# Changing a nanobody against glycine cleavage system H protein

The starting design is a 119-residue nanobody modelled against a bacterial glycine cleavage system H protein. Every structure and outcome here comes from computation, and none from an experiment.

Target sequence: MLILDELCYSEEHIWVRREGDHTVTLGITDYAQSELGALSYVELPNEGDEIMPYESFGSIECSRIVTDLYAPLAGHVLEVNEDVIDDPAIINHSPYKEGWVIRAKLSSSDELDRLMSADDYEEYVLDGKL

Starting nanobody: QVQLQESGGGLVQAGGSLRLSCAASGITIKAAPAAWYRQTPGKQRERIAIISRRGYPYYVDSVKGRFTISRDDAKNTMYLQMNSLIPEDTAVYYCNLWLLERIIAVKFWGRGTQVTVSS

Backbone model:
């Protein structure tokens, strides 16, 4: 289970990278992609769509389940990763690099303060396994 | 067995206040995000407030500034304080918890409580 120290994390297994200028990149954590297995389909929002905490902004499908992607913060979509739509397995092989899913503009900089650190996320995941 | 029990609904005049409670049993309310939904006849159930596992509240615009979601972990109970009520707030209010079992959401719902705001 790989967890990068520089990222923020949600309880719904979305990582968030600060890009500056109230812009963030979102993706699925290494833990979540490992638990899902090989992905066959990814549905992402449209540019300009609003996102709100704990609301679905997309979905993913593997051979065993279909599950939603839940937004970790409030904002609006600037860009979606078309490469991941074309080849969802990118998320499995490169969850933190090529496997990003959307870029978004934050509604407020305070949104990031409400997310988990890498240490908090690791503890959260390990407690869930027990 | 997980059970959610809403209470505190009723009839109130416009401009008035109500406090809804959602008591949980069979699950620790702190373990999951907790939300209030409402539903009017003929419409889909709408989430109006949610409080994160870590205690951060979020609201839809229509209730922001008037409603406050909170949680008492010791009593295993979630609350919705509703102030400055308007007739448009008339609905059945439901509490909701959902828990990720690893990556799969498991959702729990209360039976709902009616709130009626008279003009």
């Amino acid at each position: 289970m790989l967890i990068l120290d520089e990222l923020c994390y949600s309880e719904e297994h979305i990582w968030v990278r600060r890009e500056g200028d109230h812009t963030v990149t979102l993706g699925i954590t290494d833990y979540a992609q490992s638990e899902l297995g090989a992905l066959s389909y990814v549905e992402l929002p449209n540019e300009g769509d609003e996102i709100m905490p704990y609301e679905s902004f997309g979905s993913i499908e593997c051979s065993r389940i279909v599950t939603d992607l839940y937004a970790p913060l409030a904002g609006h979509v600037l860009e979606v990763n078309e490469d991941v739509i074309d080849d969802p397995a990118i998320i499995n092989h490169s969850p933190y690099k090529e496997g990003w899913v959307i870029r978004a503009k934050l509604s407020s900089s305070d949104e990031l303060d409400r997310l988990m650190s890498a240490d908090d996320y690791e503890e959260y995941v390990l407690d869930g396994k027990l | 067995q997980v059970q959610l029990q809403e209470s505190g609904g009723g009839l109130v005049q416009a401009g008035g206040s109500l406090r809804l409670s959602c008591a949980a049993s069979g699950i620790t309310i702190k373990a999951a995000p907790a939300a209030w939904y409402r539903q009017t006849p003929g419409k889909q159930r709408e989430r109006i407030a949610i409080i994160s596992r870590r205690g951060y509240p979020y609201y839809v615009d229509s209730v922001k500034g008037r409603f406050t979601i909170s949680r008492d972990d010791a009593k295993n109970t979630m609350y919705l304080q509703m102030n400055s009520l308007i007739p448009e707030d008339t609905a059945v209010y439901y509490c909701n918890l959902w828990l990720l079992e690893r990556i799969i959401a498991v959702k729990f719902w209360g039976r709902g409580t009616q709130v009626t705001v008279s003009s």

Numbering runs sequentially along each chain, without an antibody scheme. The nanobody surrounds target Tyr54 with Pro33 from CDR1, Ile50, Ser52 and Tyr58 from CDR2, and Trp98 from CDR3. Its framework Arg47 hydrogen-bonds to the backbone of target Pro53 and Tyr54. Binder Arg53 and Arg102 form salt bridges with target Glu11 and Glu35, respectively, while binder Ile103 rests on the helix carrying Glu35.

## Trial 1: arginine 102 to proline, isoleucine 103 to valine, isoleucine 104 to valine

Q: What do smaller CDR3 side chains do?

A: They are expected to enhance affinity, and this variant becomes the current lead. Binder Pro102 packs against target Glu35, giving up the salt bridge and a backbone hydrogen bond to target His13. Binder Val103 keeps target Ala32, Glu35 and Leu36 and adds His13 and Tyr31, while position 104 shifts from target Ile65 to Thr67. A stiffer, slimmer loop may sit better against the helix, though no single change can be credited.

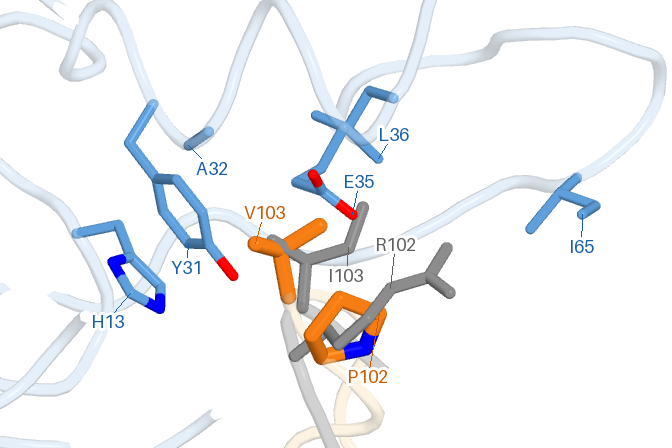
Isoleucine 103 to valine and arginine 102 to proline near target His13, Tyr31 and Glu35, with old side chains gray, new ones orange and target residues blue. Each close-up shows one of several predicted models, with close polar atoms joined by dashes; the description keeps to bonds found in a majority of the models.

## Trial 2: leucine 100 to tryptophan, proline 102 to leucine, valine 103 to lysine

Q: How does CDR3 respond to added bulk and charge?

A: The combination is predicted to be deleterious and is dropped. Binder Trp100 and Leu102 touch more of the target than their predecessors, but Lys103 leaves target His13, Tyr31, Ala32 and Glu35, lying against Leu36 and Ile65. A long, charged side chain probably suits valine's niche poorly.

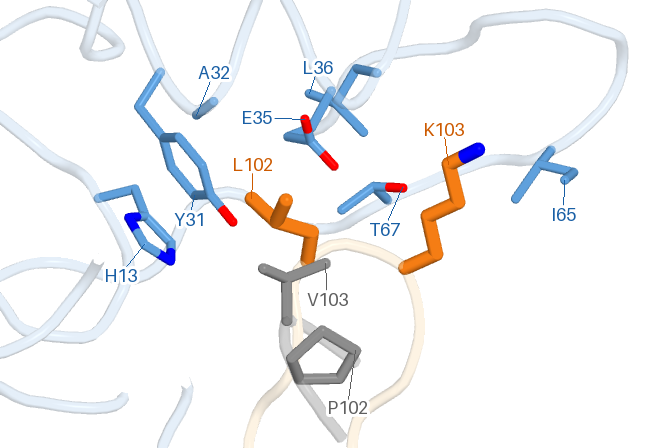
Valine 103 to lysine and proline 102 to leucine near target Glu35, Leu36 and Ile65, with the old binder laid onto the new pose.

## Trial 3: tyrosine 56 to histidine, tyrosine 58 to aspartate

Q: What happens when CDR2 exchanges two tyrosines for smaller polar residues?

A: This is expected to reduce affinity, so the tyrosines stay. Both lay against target Arg114, and binder Tyr58 also covered target Pro53 and Tyr54. Now binder His56 has no stable partner, and Asp58 makes only a salt bridge to target Arg114. That charge pair apparently cannot replace the aromatic packing.

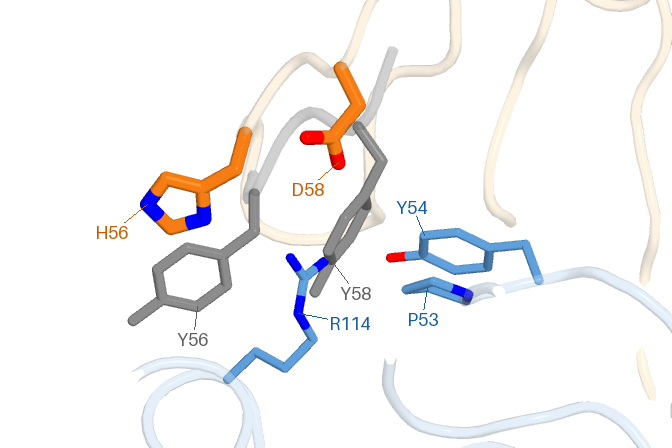
Tyrosine 58 to aspartate and tyrosine 56 to histidine beside target Pro53, Tyr54 and Arg114.

## Trial 4: serine 52 to valine, proline 102 to leucine, lysine 107 to tryptophan

Q: How does a more hydrophobic binding surface fare?

A: It is predicted to be strongly deleterious, and the current lead stands. Binder Val52 still meets target Tyr54, and Trp107 packs against target Tyr70, which lysine only grazed. However, binder Leu102 loses target Glu35, while the neighbouring valines lose target His13 and Thr67. The loop may be less well seated.

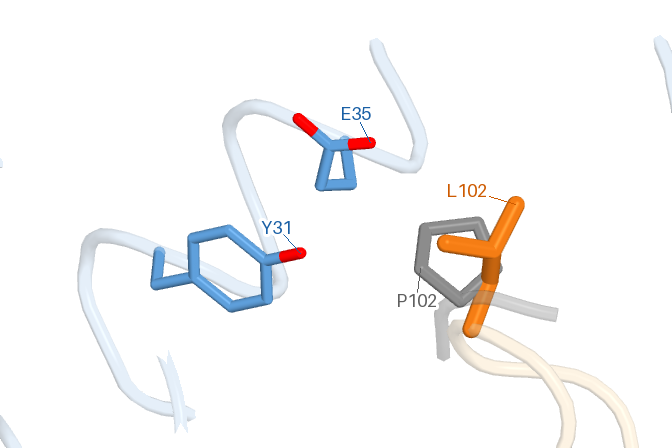
Proline 102 to leucine near target Tyr31 and Glu35.

## Trial 5: proline 33 to aspartate, arginine 54 to tyrosine, leucine 100 to lysine

Q: What follows from altering the charge of every CDR?

A: The changes are expected to reduce affinity sharply and are discarded. Previously, binder Pro33 touched target Tyr54, Arg54 engaged target Met116 and the Arg114 backbone, and Leu100 made only glancing contact. The variant cannot be placed reliably, so its contacts are unknown. Burying aspartate beside the target's Tyr54 ring is one possible cost.

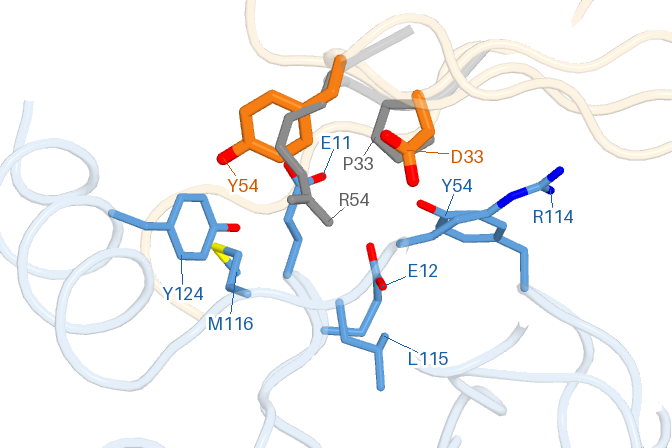
Arginine 54 to tyrosine and proline 33 to aspartate, laid onto the earlier pose near target Tyr54, Arg114 and Met116.

## Trial 6: tyrosine 58 to valine, proline 102 to tyrosine, lysine 107 to tryptophan

Q: What if CDR2 gives up an aromatic residue and CDR3 takes on two?

A: A strongly deleterious effect is predicted, so nothing is kept. In the current lead, binder Tyr58 spans target Pro53, Tyr54 and Arg114, Pro102 meets target Glu35, and Lys107 brushes target Tyr70. No dependable arrangement emerges for the variant, so contacts cannot identify the cause.

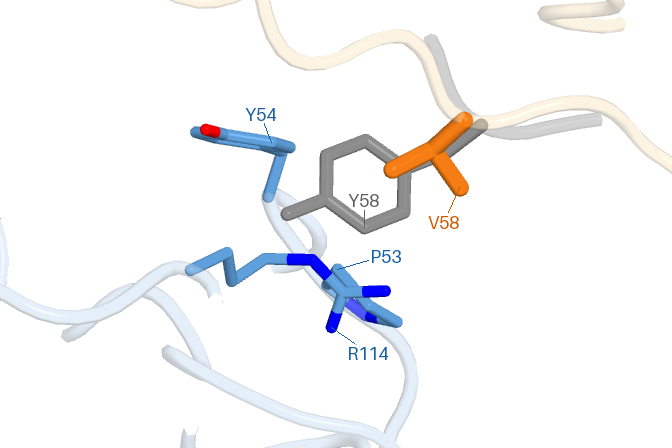
Tyrosine 58 to valine beside target Pro53, Tyr54 and Arg114.

## Trial 7: arginine 53 to leucine, alanine 105 to methionine

Q: What comes of swapping a salt-bridging arginine for leucine while lengthening a CDR3 side chain?

A: The pair is predicted to be beneficial and enters the current lead. Binder Leu53 still packs against target Glu11 and Tyr124, and its backbone now hydrogen-bonds to Glu11. Binder Met105 only skims target Tyr70, where alanine had packed. Leucine may supply the useful packing without the cost of stripping water from a charge, although the changes are not tested separately.

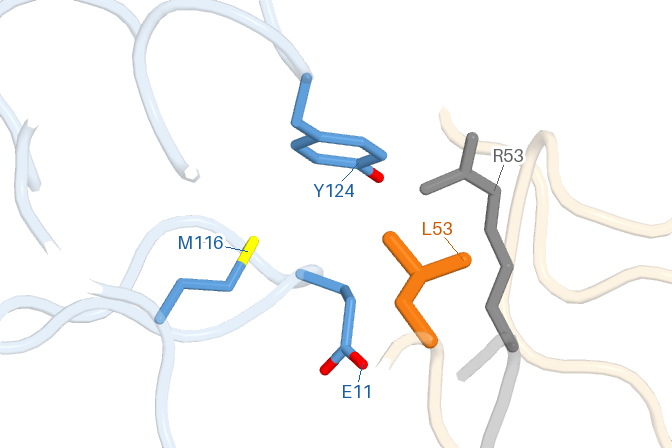
Arginine 53 to leucine near target Glu11, Met116 and Tyr124.

## Trial 8: proline 33 to isoleucine, tyrosine 58 to glutamate, methionine 105 to alanine

Q: How do new neighbours for target Tyr54 combine with a return to alanine?

A: Together they are expected to reduce affinity and are set aside. Binder Ile33 keeps target Tyr54 but loses Glu11, and Ala105 regains packing with target Tyr70. Binder Glu58 pairs with target Arg114 but abandons Pro53 and Tyr54. As in trial 3, an acid seems a poor substitute for this ring.

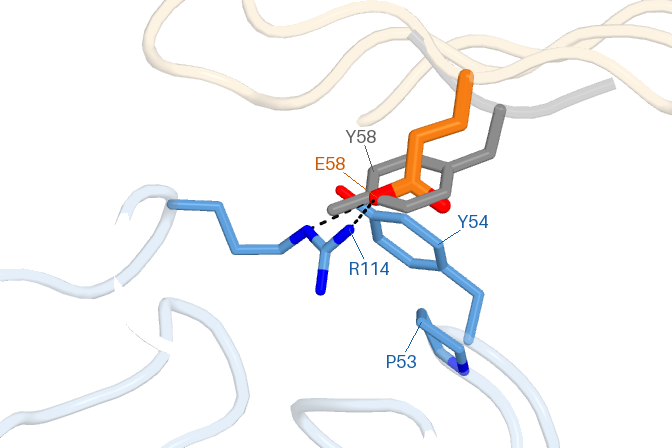
Tyrosine 58 to glutamate beside target Pro53, Tyr54 and Arg114.

## Trial 9: alanine 32 to threonine, tryptophan 98 to arginine

Q: What does arginine do in tryptophan's place, alongside a small CDR1 change?

A: The result is predicted to be roughly neutral, leaving the current lead in place. Binder Trp98 packed against target Tyr54 and Tyr70. The arginine loses Tyr70 but keeps Tyr54, hydrogen-bonds to its backbone and forms a salt bridge with target Glu12. Polar gains may offset lost packing, though binder position 32, without steady contact before or after, could contribute indirectly.

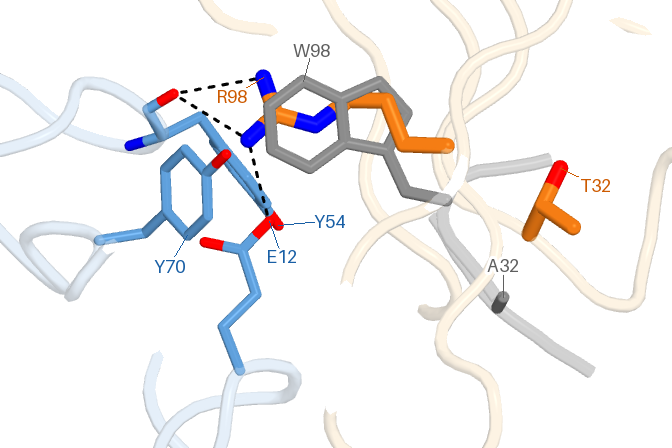
Tryptophan 98 to arginine and alanine 32 to threonine, with target Glu12, Tyr54 and Tyr70.

## Trial 10: isoleucine 29 to glycine, tryptophan 98 to arginine, proline 102 to arginine

Q: How do two CDR3 arginines fare with a glycine in CDR1?

A: This set is expected to reduce affinity and is not retained. Binder Arg98 keeps tryptophan's partners and adds a salt bridge to target Glu12, while Arg102 turns packing with target Glu35 into another. Binder position 29 has no lasting contact either way. These contacts do not explain the decline; adding glycine and removing proline may loosen the loops.

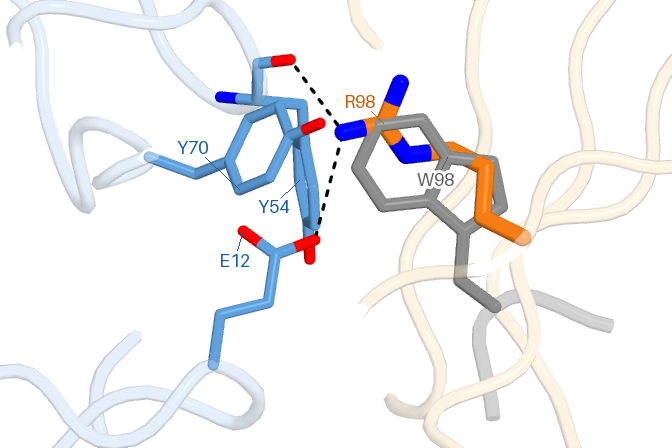
Tryptophan 98 to arginine near target Glu12, Tyr54 and Tyr70.

## Trial 11: leucine 53 to arginine, methionine 105 to tryptophan

Q: What happens when CDR2 regains its arginine and CDR3 receives a large ring?

A: The variant is predicted to be strongly deleterious and is rejected. Binder Arg53 recovers its salt bridge with target Glu11 but loses the backbone hydrogen bond. Binder Trp105 reaches target Glu12, Thr67, Asp68 and Tyr70, far beyond methionine's light touch. The direction agrees with trial 7, but these richer contacts leave the size of the loss unexplained.

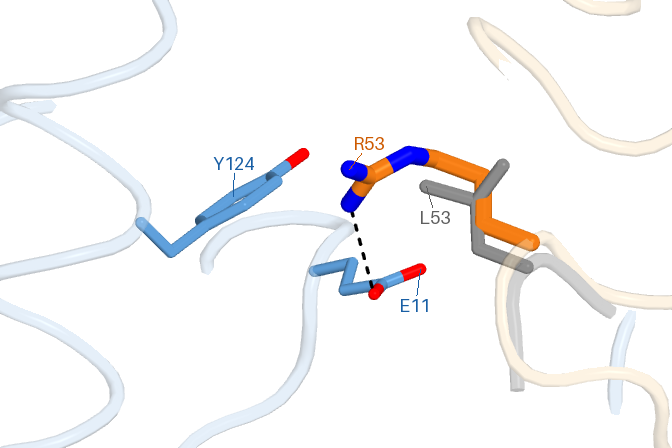
Leucine 53 to arginine near target Glu11 and Tyr124, with the old binder laid onto the new pose.

## Trial 12: tyrosine 58 to glutamate, tryptophan 98 to arginine, proline 102 to arginine

Q: What if three packing residues become charged?

A: Doing so is expected to reduce affinity, and the current lead remains. Binder Glu58 and Arg102 form salt bridges with target Arg114 and Glu35, and binder Arg98 bonds to the target's Tyr54 backbone but loses Tyr70. Target Tyr54 also loses its packing with binder positions 33 and 58, which may outweigh the new charge pairs.

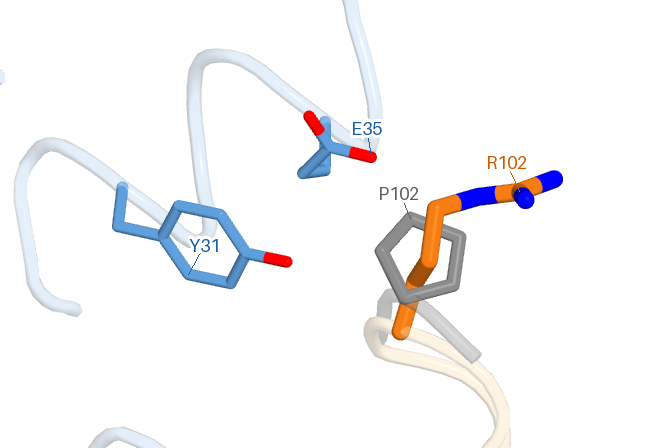
Proline 102 to arginine near target Tyr31 and Glu35.

## Trial 13: alanine 32 to threonine, proline 33 to isoleucine, glutamate 101 to valine

Q: What do branched side chains bring to CDR1 and CDR3?

A: A beneficial effect is predicted, and all three join the current lead. Binder Ile33 keeps target Tyr54 and lets go of Glu11, while binder positions 32 and 101 still lack stable contacts. Nearby hydrogen bonds rearrange: binder Arg47 regains target Pro53, and Arg54 trades target Asp113 and Leu115 for Glu11 and Arg114. The gain may be indirect, through loop shape or the removal of negative charge near an acidic target.

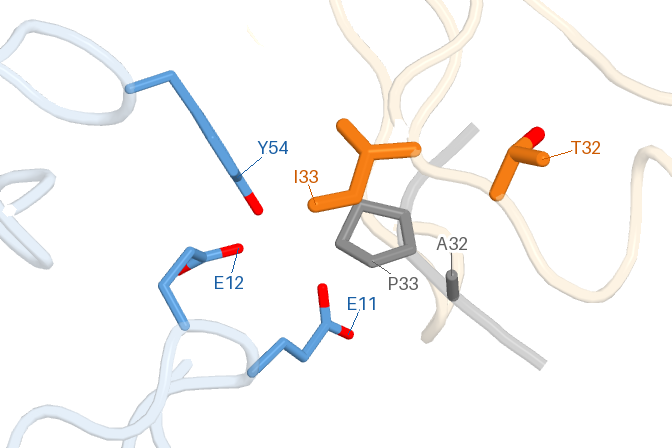
Proline 33 to isoleucine and alanine 32 to threonine, with target Glu11, Glu12 and Tyr54.

## Trial 14: tryptophan 98 to arginine, lysine 107 to asparagine

Q: What does moving a positive charge within CDR3 do?

A: It is predicted to be deleterious, so neither change stays. Target Tyr70 loses both the packing of binder Trp98 and a hydrogen bond from binder Lys107. Binder Arg98 holds only the backbone of target Tyr54, and Asn107 finds no steady partner. Unlike in trial 9, no salt bridge to target Glu12 appears, perhaps leaving the losses uncompensated.

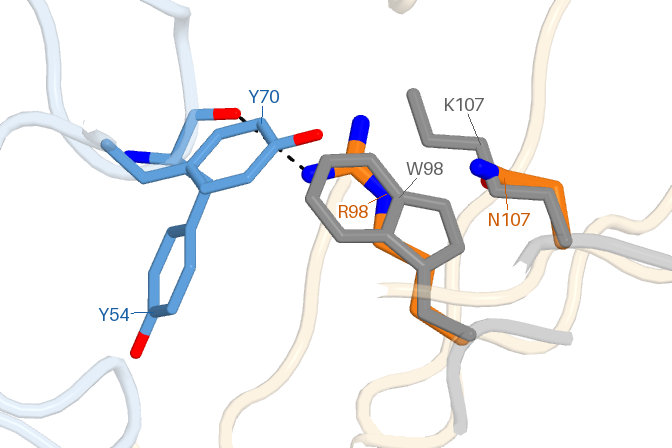
Tryptophan 98 to arginine and lysine 107 to asparagine, with target Tyr54 and Tyr70.

## Trial 15: proline 102 to arginine, lysine 107 to glutamate

Q: How does CDR3 take a restored arginine and a charge reversal?

A: These changes are expected to reduce affinity greatly and are dropped. Binder Arg102 exchanges packing with target Glu35 for a backbone hydrogen bond to target His13, and Glu107 loses the bond to target Tyr70. Binder Val103 and Val104 also lose target Tyr31 and Ile65, again suggesting an unsettled loop.

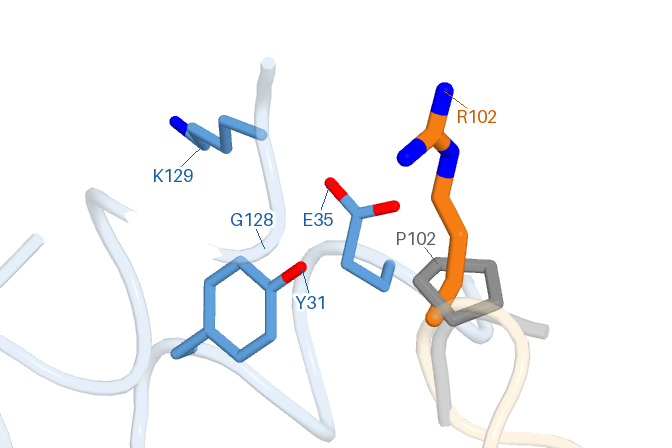
Proline 102 to arginine, with target Tyr31, Glu35, Gly128 and Lys129.

## The final design

The best design overall comes from trial 13 and also carries the changes from trials 1 and 7. Together they are expected to enhance affinity greatly over the start, and the interface is modelled with confidence.

Final nanobody: QVQLQESGGGLVQAGGSLRLSCAASGITIKATIAAWYRQTPGKQRERIAIISLRGYPYYVDSVKGRFTISRDDAKNTMYLQMNSLIPEDTAVYYCNLWLLVPVVMVKFWGRGTQVTVSS

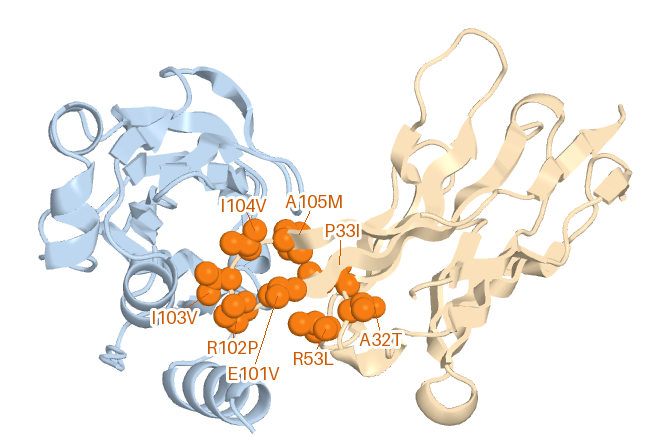
The final complex, with the target pale blue, the binder pale orange and side chains that differ from the start as orange spheres.

## What this target wants from a binder

The predictions favor enclosing target Tyr54 with aliphatic side chains at binder positions 33 and 50 and aromatics at 58 and 98, while binder Arg47 holds the adjacent target backbone. Arginine at 98 is at best part of a neutral pair.

Against the target helix around Glu35, they favor a compact binder segment of Pro102 and Val103, followed by Val104 on target Ile65. Elsewhere they favor binder Leu53 against target Glu11 and Tyr124, Arg54 reaching target Asp120 and the Arg114 backbone, and Lys107 bonding to target Tyr70.

They disfavor every tested combination that replaces binder Tyr58, Pro102 or Lys107, along with those introducing Asp33, Lys103 or Trp105. Because changes always come in groups, these preferences are inferences. Avoid counting on an added salt bridge or a larger ring to raise predicted affinity, especially when it costs existing packing.